Scientist: The target is a DUF2622 domain-containing protein from the Parcubacteria group: MKSYTVRIELQNSVLGDYEPLHAAMESAGFRKFIISDQGIKYKLPNGEYNISGNFDRATILSLSKNAVTTTNKNAEILVTESSGRTWANLKVIK

The starting nanobody, numbered sequentially along its chain, is: QVQLVESGGGLVQAGGSLRLACIASGRTSSIGASAWFRQAPGKEREFVAAIFWDVNLIYYGESVKGRFTISRDNAKNTVYLQMNRLKPEDTAVYFCAAAKLPTIYPAEESKYDFWGQGTQVTVSS

The predicted pose of the binder on its target:
């Protein structure tokens, strides 16, 4: 089981262009939250996504690229395989 | 606009093998994943296998693991299902499906945008 953080920045975009990206990422299996060791969900910063599973980085990149295609925008995409994550000031979600 | 046509179904004795093919036409460059589902008379449609086009990621339904193999031929826009050691319980209409957007939830029918009309597989005892 591996955890990944994916950062996506759409190029030449306006605020509304991110809504289709979020929908496509969620459909592909990404989430905009991370779950702490205590089971609490925290909302990730805008443009960041979480996914876990027995996948390699190339697979996660491919899923992200396909989701970006639905926006008809170019994007910068960074996939990070995480050995751990820590945070401050993220909002708790139910 | 993607059209999917299945072929290769038929009658086979238990223990035998069949290979199904699903040929895609139209805007095939938009396909990110393909799958096979099946539906036996009186039952709900059941996930069989899925394959991603961009990476070598493959899923199988529990009832077919080890007996069925999904594969694709990039040059022919074709996805195959090799079915070995067939059982009467494998009797069903087999449907090819394709999705623009691949997902880690390959068994969810709502994730697939295009569907074939199906091909009958009948396994006699």

Colleague: All the structures and outcomes here are computed predictions, not measurements.

Scientist: What does T103Y do in the nanobody's CDR3?

Colleague: Predicted affinity falls sharply against the starting design, our first reference. Thr103 rests against the target's Ala28 and hydrogen-bonds to the backbone of Ser27 and Ala28. Tyrosine yields no reliable binding pose, perhaps because its ring cannot fit so close to that helix.

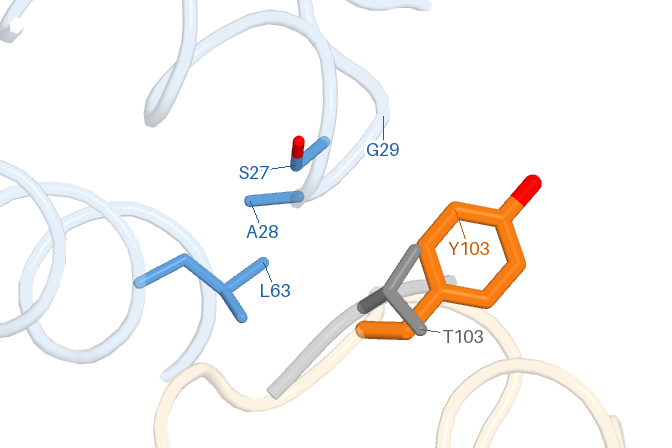
T103Y near the target's Ser27, Ala28, Gly29 and Leu63, with the old side chain gray, the new one orange and target residues blue. Each close-up shows one of several predicted models, with close polar atoms joined by dashes; the discussion ignores those that don't recur across predictions.

Scientist: And P102G, next door?

Colleague: It is expected to reduce affinity greatly. Pro102 lies against the target's Asn66, while the glycine design has no dependable placement. Removing the side chain may cost both that contact and some of the loop's rigidity.

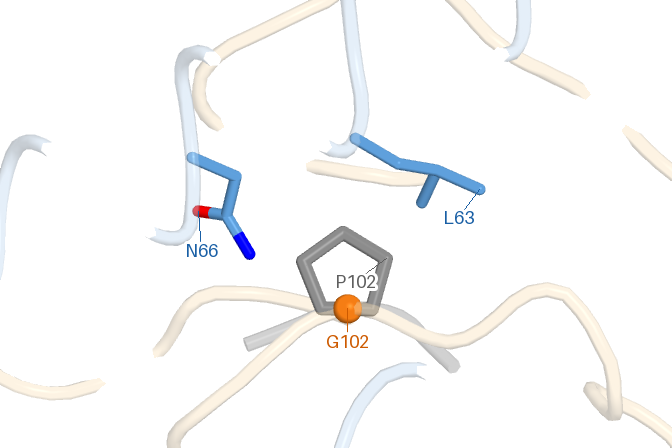
P102G beside the target's Leu63 and Asn66.

Scientist: How does T103S compare?

Colleague: Predicted affinity is about unchanged, so the reference stays. Serine still touches the target's Ala28 and bonds to the Ser27 backbone, though not to Ala28's. Elsewhere, the binder's Asp54 and Tyr105 lose hydrogen bonds, while its Leu57 reaches the target's Thr59. A small side chain with a hydroxyl seems sufficient.

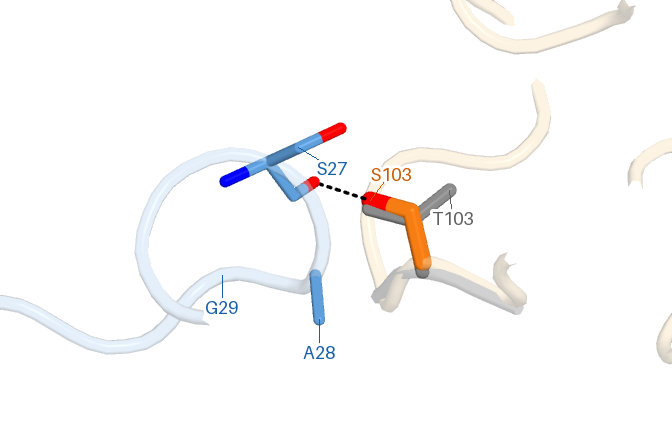
T103S with the target's Ser27, Ala28 and Gly29.

Scientist: What about I104F, also in CDR3?

Colleague: It comes out far behind in the prediction. Ile104 forms a main-chain hydrogen bond with the target's Ala28 and nestles among Gly29, Ile51 and Phe55. Phenylalanine gives no convincing pose. It is hydrophobic too, so its larger, flat shape is the likely problem.

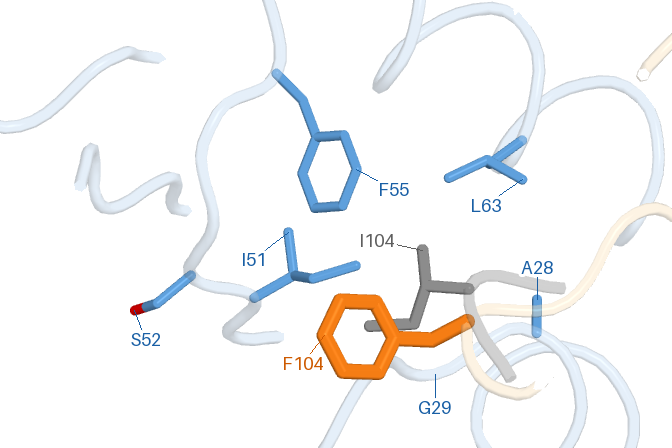
I104F laid onto the earlier design's pose, near the target's Ala28, Gly29, Ile51 and Phe55.

Scientist: And T103V?

Colleague: Predicted affinity falls steeply, and the binding pose becomes uncertain. Valine has nearly threonine's shape, with a methyl replacing the hydroxyl. Since serine is tolerated, this suggests that the hydroxyl's bond to the target's Ser27 backbone is what matters.

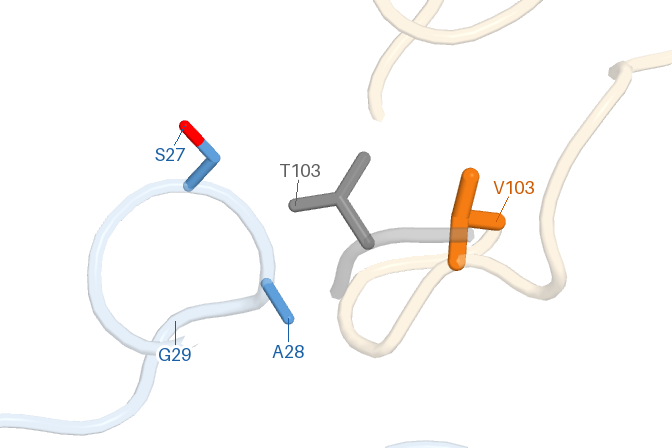
T103V next to the target's Ser27, Ala28 and Gly29.

Scientist: What happens with G32K in CDR1?

Colleague: It comes out about level in the prediction and is not kept. Gly32 has no lasting contact, and lysine only grazes the target's Asn66. The binder's Phe52 loses touch with Leu63 and its Lys111 loses the bonds to Ser27, without an evident predicted cost.

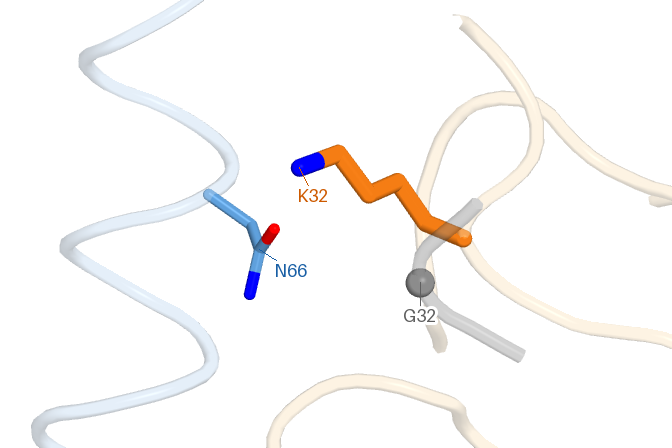
G32K near the target's Asn66.

Scientist: What does P102L do?

Colleague: It is expected to enhance affinity, and this design becomes the reference. Where proline meets only the target's Asn66, leucine also covers the hydrophobic Leu63. Its backbone hydrogen-bonds to Asn66 too, plausibly because leucine has the amide hydrogen that proline lacks. The binder's Lys100 adds a backbone bond to Asn66 and its Leu101 reaches Ser27, although its Asp54 lets go of Asn66.

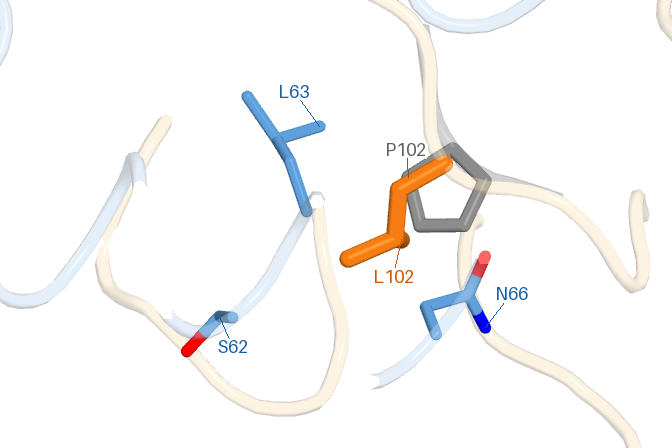
P102L with the target's Ser62, Leu63 and Asn66.

Scientist: And Y59F/Y105I, in CDR2 and CDR3?

Colleague: Predicted affinity falls, so the pair is dropped. Phe59 sits against the target's Phe55, which Tyr59 only skims. However, Tyr105 lies over the target's Gly29 and hydrogen-bonds to Arg31, whereas isoleucine merely brushes Arg31. Losing the ring and hydroxyl there could explain the result, but neither substitution is isolated.

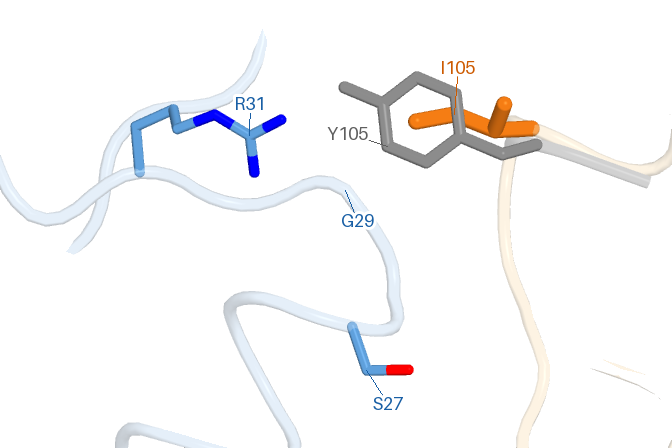
Y105I near the target's Ser27, Gly29 and Arg31.

Scientist: How does L101T/L102N fare in CDR3?

Colleague: It comes out behind in the prediction, and the nanobody sits differently. Leu101 touches the target's Ala24, Ser27, Asn66 and Ala67, while threonine makes no consistent contact. Asn102 keeps a backbone bond to Asn66 but gives up leucine's packing against Leu63 and Asn66. Together, these polar residues probably remove too much hydrophobic surface.

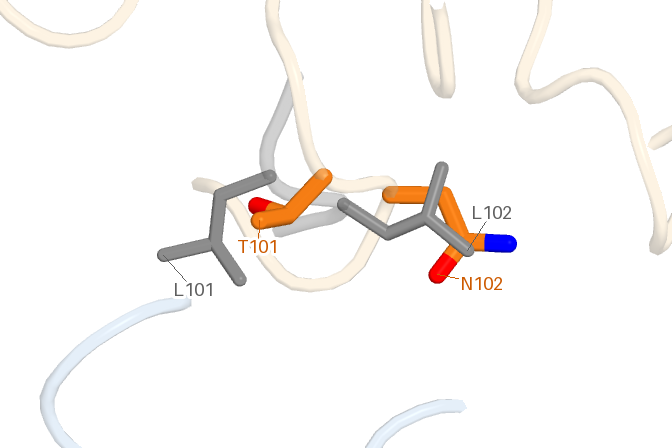
L101T/L102N with the old binder laid onto the new pose and no target residue close enough to draw.

Scientist: What about A33M in CDR1?

Colleague: Predicted affinity rises, making this the new reference. Neither alanine nor methionine stays in contact with the target, and the binder's Leu101 loses its contact with the target's Ser27. The contacts don't explain the gain, though methionine might support the loops from within.

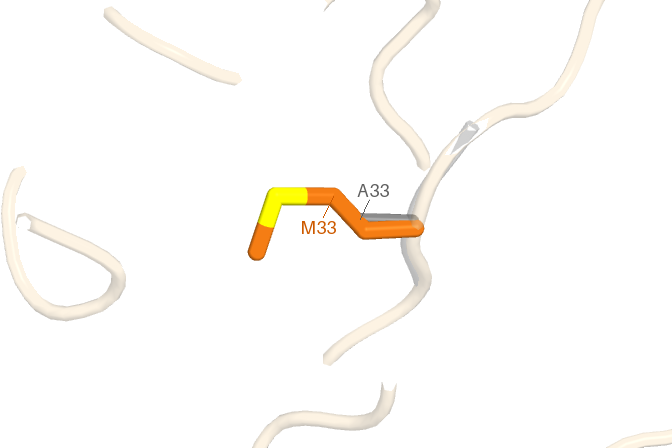
A33M, with no target residue near enough to show.

Scientist: And W53N in CDR2?

Colleague: Predicted affinity hardly moves, and Trp53 stays. Neither residue engages the target consistently, which may be why such different side chains do equally well.

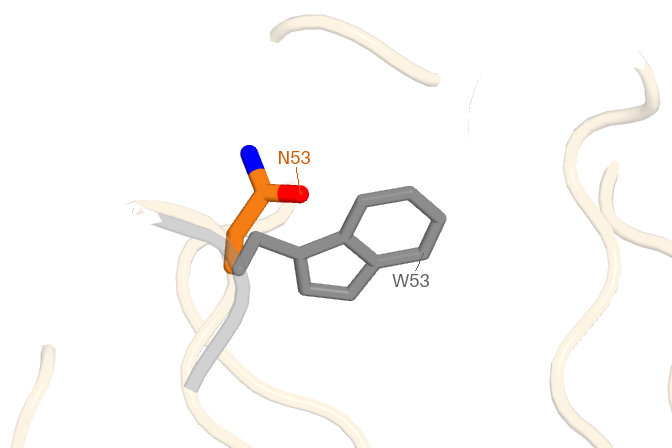
W53N, with no target residue within drawing range.

Scientist: What does T103S do on the current reference?

Colleague: It is again expected to leave affinity about the same, so threonine remains. Both residues bond to the target's Ser27 backbone and touch Ala28, suggesting that threonine's methyl adds little.

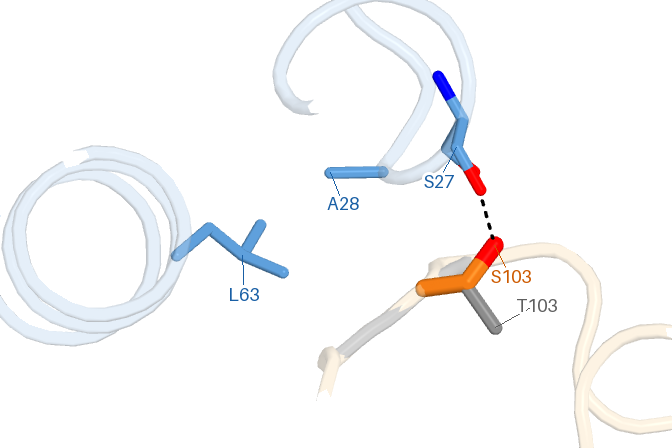
T103S beside the target's Ser27, Ala28 and Leu63.

Scientist: How about V55I/I104L, in CDR2 and CDR3?

Colleague: The pair is expected to reduce affinity and is not adopted. Val55 lightly contacts the target's Ala58, Thr59 and Ser62, while isoleucine settles against Ser62. Leu104 keeps the bond to Ala28 and the contacts with Ile51 and Phe55, but trades Gly29 for Leu63. The binder's Phe52, Leu101 and Leu102 lose contact with Leu63, Asn66 and Ser62, respectively. The altered shapes may disturb neighboring packing, though either substitution could be responsible.

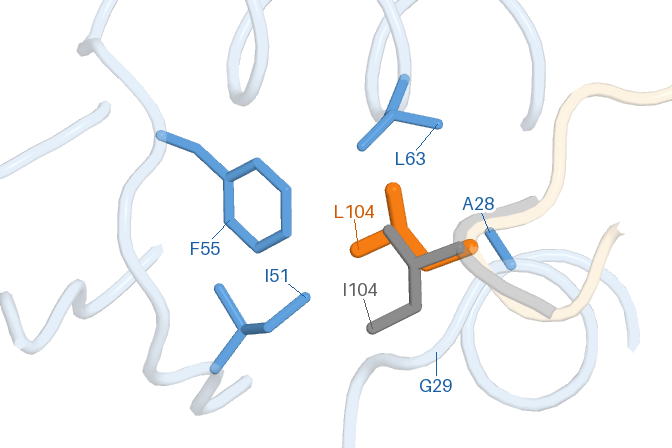
I104L among the target's Ala28, Gly29, Ile51, Phe55 and Leu63.

Scientist: And K111T, later in CDR3?

Colleague: Predicted affinity falls, so lysine stays. Lys111 hydrogen-bonds to both the side chain and backbone of the target's Ser27. Threonine holds no contact, presumably because it is too short.

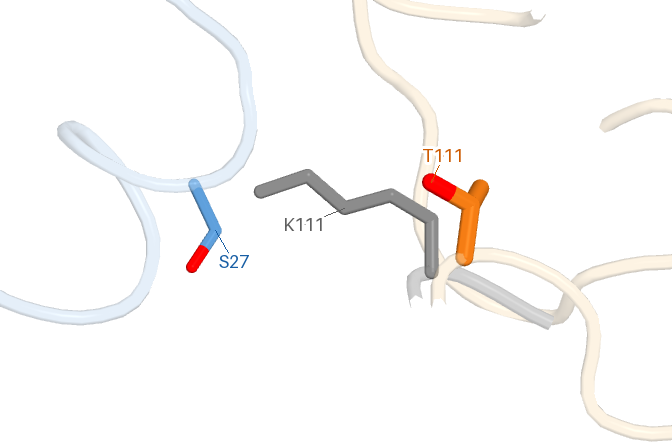
K111T near the target's Ser27.

Scientist: What does T103L give?

Colleague: It comes out far behind in the prediction, with no trustworthy pose. Like valine, leucine has no hydroxyl to offer the target's Ser27 backbone, and its bulk may also crowd Ala28.

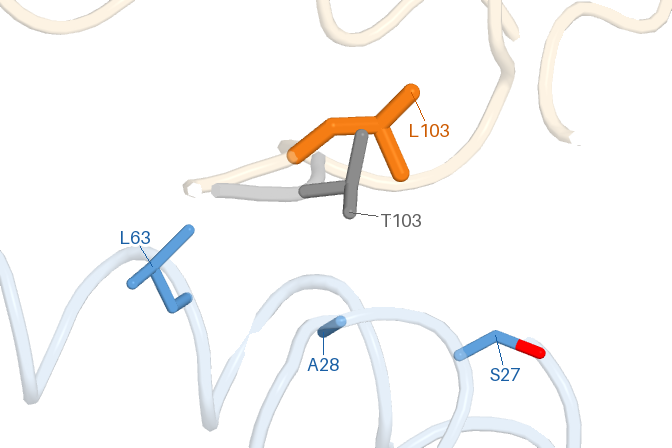
T103L with the target's Ser27, Ala28 and Leu63.

Scientist: What about D54T/Y59F, both in CDR2?

Colleague: This design comes out ahead in the prediction and becomes the reference. Asp54 has no stable contact by now, whereas threonine hydrogen-bonds to the target's Ser62. Phe59 again makes firmer contact than tyrosine with the target's Phe55. Both the new bond and the aromatic packing could contribute, and their effects cannot be separated.

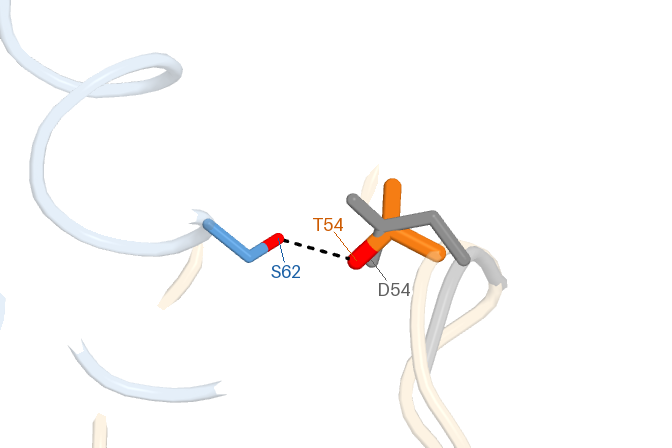
D54T beside the target's Ser62.

Scientist: And F59M/L102W?

Colleague: Predicted affinity falls a long way, and the reference holds. Met59 still touches the target's Phe55, and Trp102 retains leucine's contacts with Ser62, Leu63 and Asn66, including the backbone bond. But the binder's Thr54 loses its bond to Ser62, and its Val55 leaves the target's Thr59. Tryptophan's bulk might displace CDR2, or methionine might anchor it less well. The contacts only partly explain so large a drop.

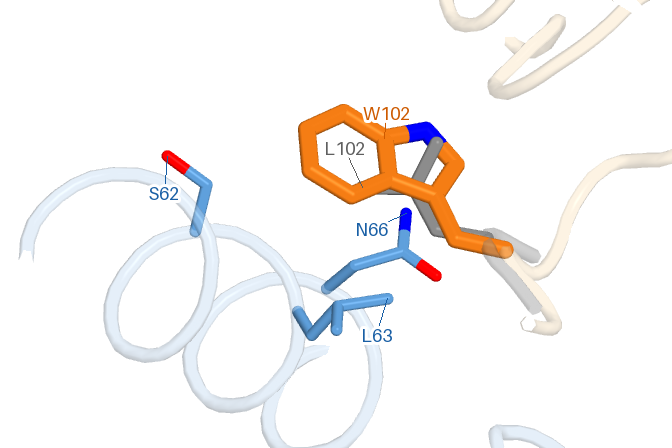
L102W with the target's Ser62, Leu63 and Asn66.

Scientist: What does L102M do?

Colleague: Predicted affinity is essentially unchanged, so leucine stays. Methionine makes the same contacts with the target's Ser62, Leu63 and Asn66, backbone bond included. The binder's Leu101 shifts from Thr70 to Ala24, Ser27 and Ala67. Either medium-sized hydrophobic residue seems to suit position 102.

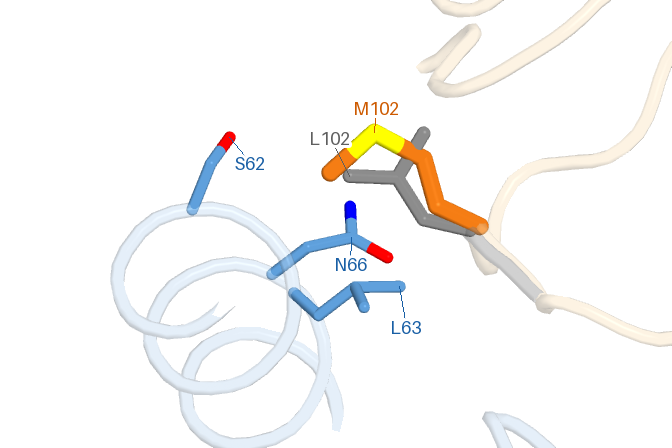
L102M near the target's Ser62, Leu63 and Asn66.

Scientist: Which design is best overall?

Colleague: The one carrying A33M/D54T/Y59F/P102L, which comes out far ahead of the start in the prediction and has a confidently modelled interface: QVQLVESGGGLVQAGGSLRLACIASGRTSSIGMSAWFRQAPGKEREFVAAIFWTVNLIFYGESVKGRFTISRDNAKNTVYLQMNRLKPEDTAVYFCAAAKLLTIYPAEESKYDFWGQGTQVTVSS

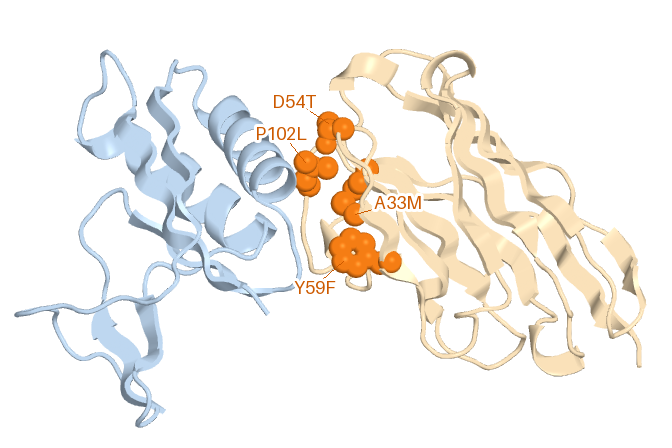
The final complex, with the target pale blue, the binder pale orange and the side chains changed by A33M/D54T/Y59F/P102L as orange spheres.

Scientist: So what does this target want from a binder?

Colleague: The predictions favor a closely fitted CDR3. At binder position 103, they favor threonine or serine to bond with the target's Ser27 backbone. At 104, isoleucine fits among Gly29, Ile51 and Phe55 while its backbone bonds to Ala28. At 102, leucine or methionine covers Leu63 and leaves the backbone free to bond with Asn66. Around this core, they favor keeping the hydrophobic Leu101, Tyr105 for the target's Gly29 and Arg31, and the long Lys111 for Ser27.

In CDR2, the favored combination has Thr54 bonding to the target's Ser62 and Phe59 against its Phe55, supported by hydrophobic contacts from the binder's Phe52, Val55 and Leu57. Met33 in CDR1 is favored without any lasting target contact.

The predictions argue against valine, leucine or tyrosine at 103, phenylalanine at 104, glycine at 102 and threonine at 111. With less certainty, because the evidence comes from pairs, they also discourage polar residues at 101 and 102, tryptophan at 102 with methionine at 59, isoleucine at 55 with leucine at 104, and isoleucine at 105.